# A minibinder for a Helicobacter NYN domain, swap by swap

Our starting design was a 63-residue minibinder that laid two helices against a largely helical patch of its target, an NYN domain-containing protein from Helicobacter.

Target sequence: MKKVAIFVDWENLRLDIANIQRKNKNISFNYNNIDDVSQLIYSAIHDKTEEIYRVFFYTAEPLCFDELKKDKKNKALMEKYEGKDPEKYKKMEKLRKQILSFIQNIAFKDHFAVRLGDLKFRGFDSDGKPIIAQKQVDMLLGLDISHLAYQKLVDRIIVFCKDSDISPALKCARTNGLDVVIASVDGGFKVGNILKKHSDSIREIQLLPSNK

Starting binder: DFDERTYSTEKGRLLAIVGRAMTQNPSPAAHEAIFAIGMRFIRDDGFTLDEVREEIKDVLEND

Co-folded model of the target and the binder:
Amino acid sequence: MKKVAIFVDWENLRLDIANIQRKNKNISFNYNNIDDVSQLIYSAIHDKTEEIYRVFFYTAEPLCFDELKKDKKNKALMEKYEGKDPEKYKKMEKLRKQILSFIQNIAFKDHFAVRLGDLKFRGFDSDGKPIIAQKQVDMLLGLDISHLAYQKLVDRIIVFCKDSDISPALKCARTNGLDVVIASVDGGFKVGNILKKHSDSIREIQLLPSNK
Amino acid sequence: DFDERTYSTEKGRLLAIVGRAMTQNPSPAAHEAIFAIGMRFIRDDGFTLDEVREEIKDVLEND
């Protein structure tokens, strides 16, 4: 039995799923449903030969705009932004709570360890809209891969990420003797040549329809 | 390769710098120090890639 760690860049995977569903309306997969999402991730494991060490699930919590209003630097511009469309502002807070619930619930799936990056507030654009950057999530996944490769706790990593900028982390893992697998949802974005060069195989997986 | 000059993003450059250091057979203590430097870059907006390079150099020289 090979011991396997799974690394999931959730935003990268979610966008890939959304693109597949836009092209094929017959796919009923629900990426807001923790059972659909976790089942897809577990389906990357070959049950007869592999055992899950952990599923590292990388995402970020959306910023609370009401907390940004408490900072004297931002208060006037945030109130102006809220006042332009108060109903949209309320809907954004509702969506924030839904995303937080998703994160909390998926953390209870077997073997899951949720790793949270920070969203960074970068001020306001020329239209007065908050600028939010997602610097930490992408880097955190890459650093964790490099760190795990040294610890020798697993034989294989399976990576749900098609961003070529993680290639140095994949190279580090292989240099330390890990087998590197890229998981690719069938019908999704192609795995680029740089990622293929630094992986040992690509494993295609299928979107599973949700039960109604 | 771990050549940071081939990456246009801070993510690629950070991971290349850290990956190069990790392949130089650091001691377990040095390895954890290098990881911690990378994590500090992620968490501290004022911490620069130049500082990452200098601190990693110091860790490896003292290893």

Every structure and outcome here was computed, and none was checked by experiment.

The binder's Leu14, Leu15, Val18, Phe35, Met39, Phe41 and Ile42 gathered around a hydrophobic stretch of the target formed by Met139, Leu140 and Leu143. Nearby, binder Lys11 paired with target Asp138 and Asp163, while the binder's opening loop lay across target Pro168, Lys171 and Cys172. Each round was compared with the baseline, meaning the best design up to that point.

## Round 1: Glu10 to Tyr and Phe41 to Trp

Against the target, the form with Glu10 to Tyr and Phe41 to Trp was predicted to perform worse than the baseline. Glu10 had made a salt bridge to target Lys135, whereas tyrosine found no steady partner. Tryptophan simply kept phenylalanine's contact with target Met139. The lost charge pair was a plausible cause, though the swaps were not separated.

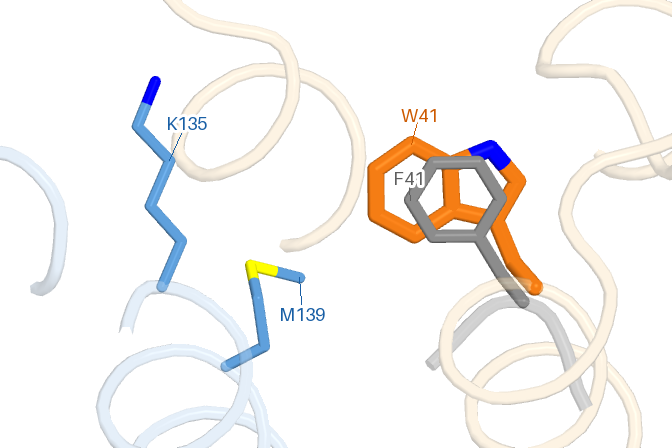
Phe41 to Trp, with the old side chain gray, the new one orange, and target Lys135 and Met139 blue. These views use one predicted model apiece and draw its polar contacts as dashes; the text counts only contacts that most of the models share.

## Round 2: Gly12 to His and Gly38 to Ile

The variant with Gly12 to His and Gly38 to Ile looked, in the prediction, like a far worse binder than the baseline. Gly12 had grazed target Asp165 and Pro168, and Gly38 target Leu143. The variant could not be placed reliably, so we can only infer that one or both bulky side chains lacked room.

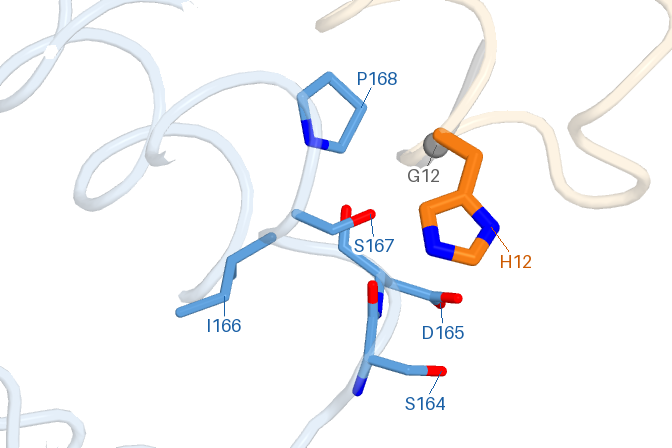
Gly12 to His, beside the target stretch from Ser164 to Pro168.

## Round 3: Phe2 to Asp

The binder with Phe2 to Asp was predicted to match the baseline. The ring had rested on target Pro168, Lys171 and Cys172, and aspartate made no lasting contact, which suggested that this loop packing contributed little. The starting design remained the baseline.

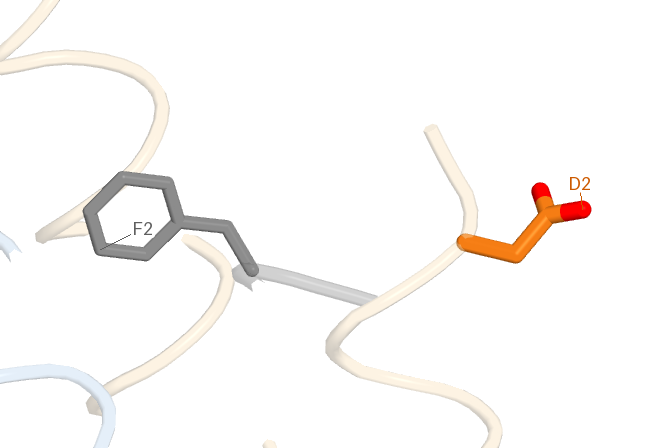
Phe2 to Asp, with the old binder laid onto the new pose and no target residue near enough to draw.

## Round 4: Gly12 to Ala and Phe35 to Tyr

Together, Gly12 to Ala and Phe35 to Tyr improved predicted binding, and both were carried forward. In the first helix, alanine's methyl group settled against target Asp165. In the second, tyrosine kept the ring contacts with target Leu143 and His147, and its hydroxyl allowed hydrogen bonds to target Arg115 and Asp144. Either swap could have helped.

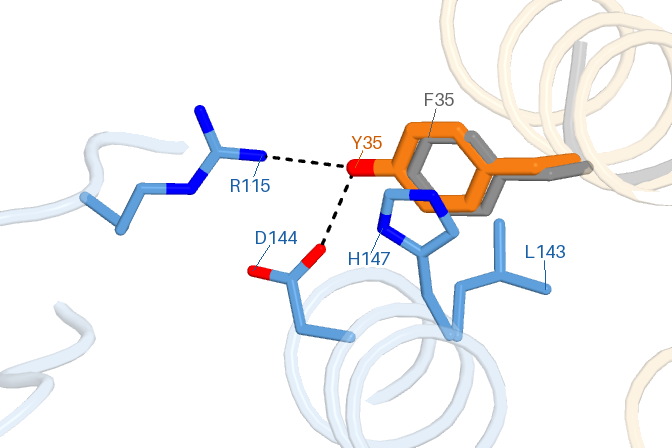
Phe35 to Tyr, among target Arg115, Leu143, Asp144 and His147.

## Round 5: Thr9 to Tyr and Ala12 to Asn

The model said that Thr9 to Tyr with Ala12 to Asn weakened the interface, so neither was kept. Both old residues had leaned on target Asp165, with Thr9 also hydrogen bonding to it. Tyrosine had no stable contact, and asparagine only brushed target Asp165, Ser167 and Pro168. The binder's loop contacts shifted, and its Ser8 picked up a hydrogen bond to target Asp165, apparently without making up the loss.

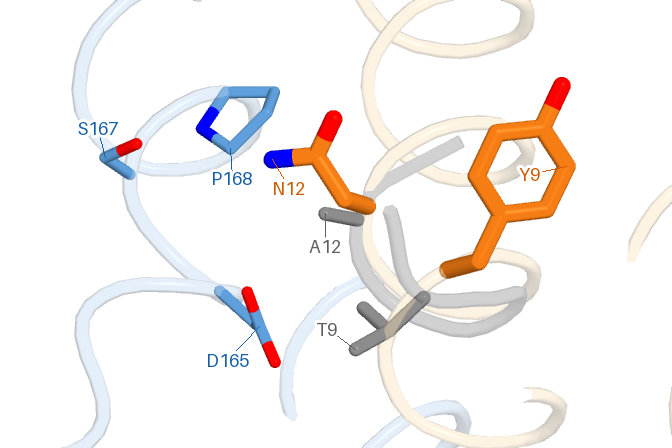
Ala12 to Asn and Thr9 to Tyr, near target Asp165, Ser167 and Pro168.

## Round 6: Leu14 to Phe

The Leu14 to Phe form was computed to perform better against the target, and it became the baseline. In the preceding design, this first-helix leucine had touched only target Met139. The larger ring reached target Leu143 too, although binder Leu15 lost its own contact there. Phenylalanine probably covered this hydrophobic surface more fully.

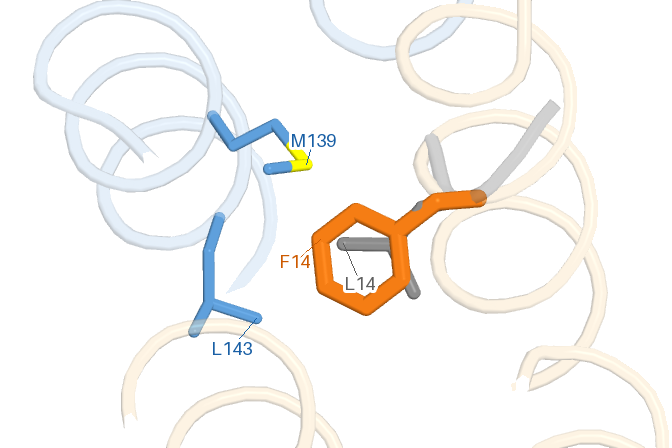
Leu14 to Phe, with target Met139 and Leu143.

## Round 7: His31 to Ala

The binder with His31 to Ala was predicted to outbind the baseline, and the swap was kept. This second-helix histidine had hydrogen bonded to target His147 and pressed against both it and Tyr150. Alanine retained only the Tyr150 contact.

Why would a smaller residue help? Binder Met22 now reached target Tyr150 and made a backbone hydrogen bond to target Asn176, while binder Phe14 let go of target Leu143. Removing bulk may have let the helices settle more comfortably.

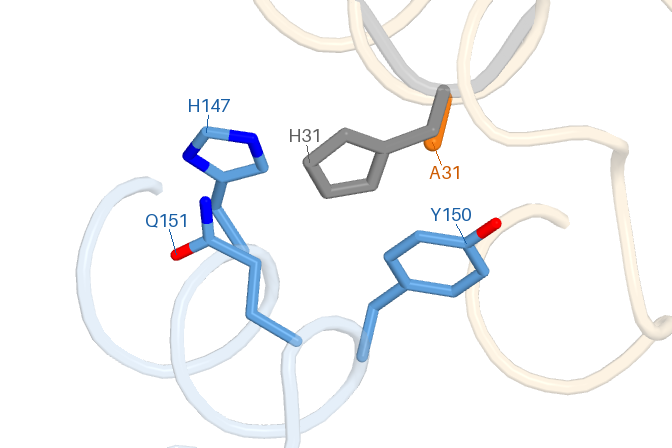
His31 to Ala, beside target His147, Tyr150 and Gln151.

## Round 8: Phe2 to Asp

Tried on this newer baseline, Phe2 to Asp had no appreciable effect on predicted binding and was not kept. Packing against target Lys171 and Cys172 gave way to a glancing contact with Lys171. Once again, the ring seemed dispensable.

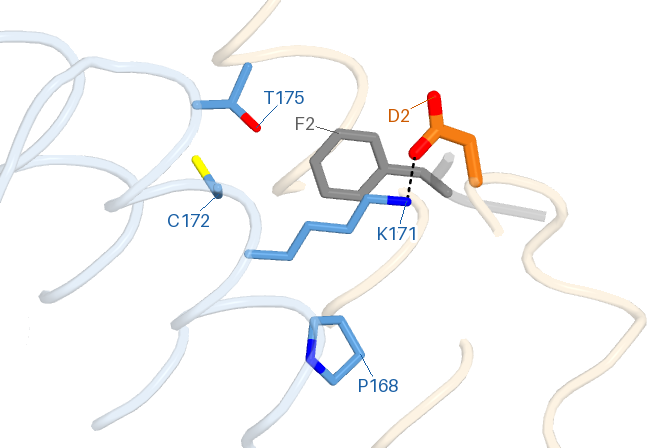
Phe2 to Asp, with target Pro168, Lys171, Cys172 and Thr175.

## Round 9: Tyr7 to Phe

According to the model, Tyr7 to Phe left the interface about as strong as before. Either ring lay against target Pro168, so the hydroxyl on this loop residue appeared to add little. The baseline kept its tyrosine.

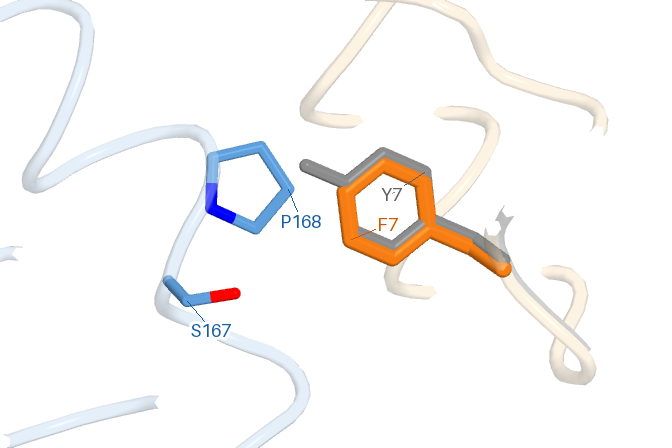
Tyr7 to Phe, next to target Ser167 and Pro168.

## Round 10: Ala12 to Gly and Tyr35 to Phe

The form with Ala12 to Gly and Tyr35 to Phe was predicted to perform on a par with the baseline, which stayed in place. Glycine only skimmed target Asp165 and Pro168. Phenylalanine held on to target Leu143 and His147 but lost the hydrogen bonds to Arg115 and Asp144.

Notice that this undid round 4 at no clear cost. Perhaps the pair mattered less once the binder had Phe14 and Ala31, but the contacts did not explain the difference.

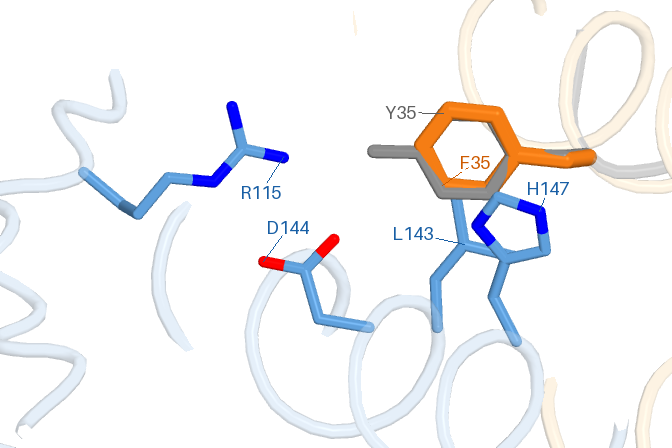
Tyr35 to Phe, among target Arg115, Leu143, Asp144 and His147.

## Round 11: Thr23 to Met and Ala31 to Asn

As modelled, the variant with Thr23 to Met and Ala31 to Asn looked like a worse binder, and it was dropped. Methionine kept threonine's contact with target Thr175 but lost Cys172. Asparagine still touched target Tyr150, yet binder Met22 lost target Ser146, His147 and Asn176 and picked up Cys172. That would fit a preference for a small residue at binder position 31, although either swap could have been responsible.

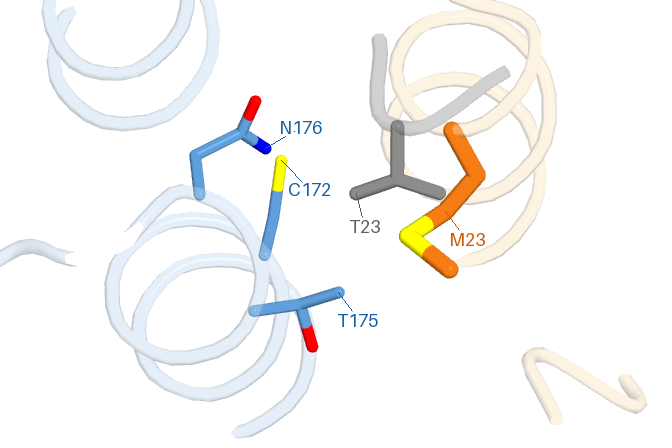
Thr23 to Met, near target Cys172, Thr175 and Asn176.

## Round 12: Tyr35 to Phe

The binder with Tyr35 to Phe alone matched the baseline in predicted binding. The hydrogen bonds to target Arg115 and Asp144 disappeared while the ring stayed on Leu143 and His147, suggesting that ring packing was enough in this setting. Tyrosine remained in the baseline.

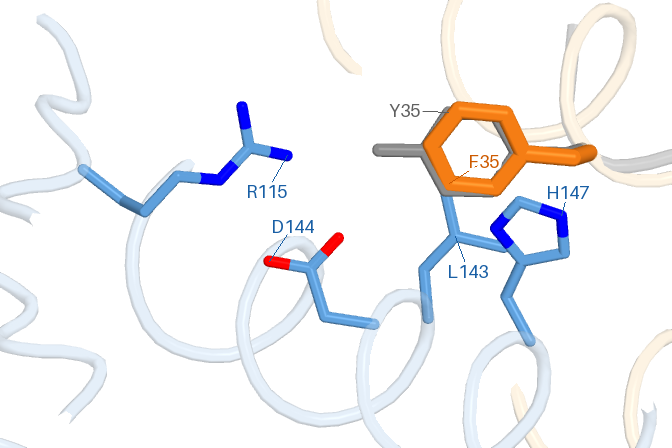
Tyr35 to Phe, with target Arg115, Leu143, Asp144 and His147.

## Round 13: Arg43 to Asn

The model said that Arg43 to Asn left the strength of the interface essentially unchanged, and it was not adopted. From the second helix, arginine had made a salt bridge to target Asp118 and a hydrogen bond to the backbone of target Leu116. Asparagine scarcely reached target Lys120 and Gln136. Polar contacts compete with water, which may be why losing these cost so little.

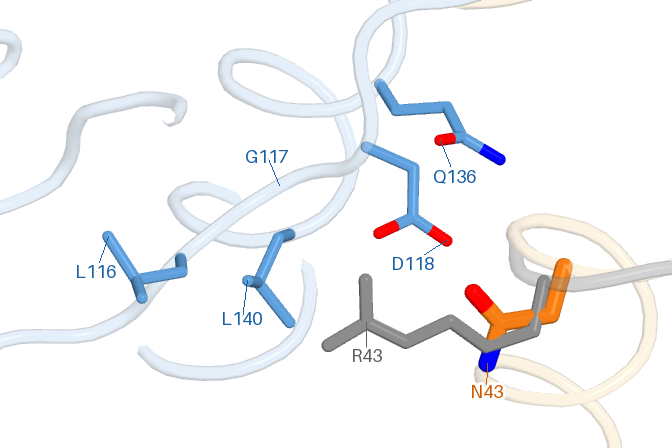
Arg43 to Asn, with target Leu116, Gly117, Asp118, Gln136 and Leu140.

## Round 14: Ile42 to Thr

Ile42 to Thr made no clear difference to computed binding, so isoleucine stayed. It had nestled among target Gln136, Met139, Leu140 and Leu143, with a backbone hydrogen bond to Gln136. The smaller, more polar threonine kept only Met139. Binder Phe14 regained target Leu143, which may have partly compensated.

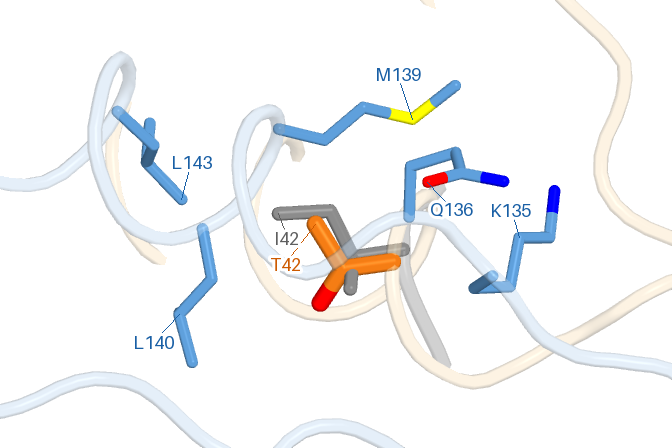
Ile42 to Thr, among target Lys135, Gln136, Met139, Leu140 and Leu143.

## Round 15: Tyr7 to Asn and Met22 to Arg

Against the target, the form with Tyr7 to Asn and Met22 to Arg was predicted to perform far worse than the baseline. Asparagine all but lost the ring's contact with target Pro168. Arginine kept methionine's contacts with target Ser146, His147 and Tyr150, adding Cys172 and a hydrogen bond to His147. However, the backbone bond to target Asn176 went, and binder Thr23 lost target Cys172. Partly burying a charge, removing the ring, or both could have done the damage.

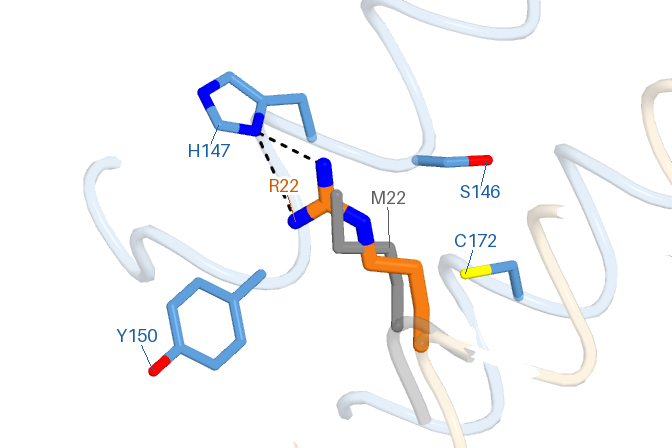
Met22 to Arg, beside target Ser146, His147, Tyr150 and Cys172.

## The best design and what this target wants

The best design came from round 7, carrying Gly12 to Ala, Leu14 to Phe, His31 to Ala and Phe35 to Tyr. Its interface was confidently modelled, and it was predicted to bind far better than the start.

Final binder: DFDERTYSTEKARFLAIVGRAMTQNPSPAAAEAIYAIGMRFIRDDGFTLDEVREEIKDVLEND

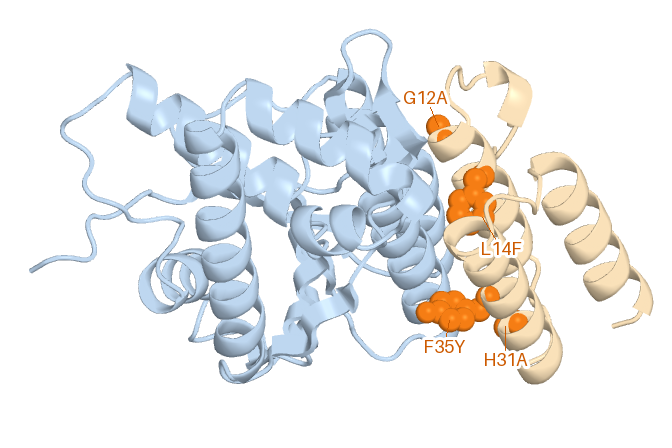
The whole final complex, with the target pale blue, the binder pale orange, and side chains that differ from the start as orange spheres.

So what should we take away? The predictions favored hydrophobic cover over target Met139, Leu140 and Leu143, supplied by binder positions 14, 18, 35, 39, 41 and 42. Phenylalanine beat leucine at 14, either tyrosine or phenylalanine served at 35, and threonine was tolerated at 42. Facing target Tyr150, they favored a small alanine at binder position 31, with the uncharged Met22 alongside.

At the target's acidic patch, the best design kept binder Lys11 paired with target Asp138, Asp163 and Asp165, though that lysine was never varied. Beside it, the favored binders had a hydrogen-bonding threonine at 9, alanine or glycine at 12, and an aromatic ring at 7 over target Pro168. Binder Phe2 and Arg43 appeared replaceable.

The warnings all came from paired swaps, so individual blame remained uncertain. The predictions disfavored designs that put larger side chains at binder positions 12, 31 or 38, gave up the polar contacts of binder Thr9 or Glu10, or combined a charge at 22 with loss of the ring at 7.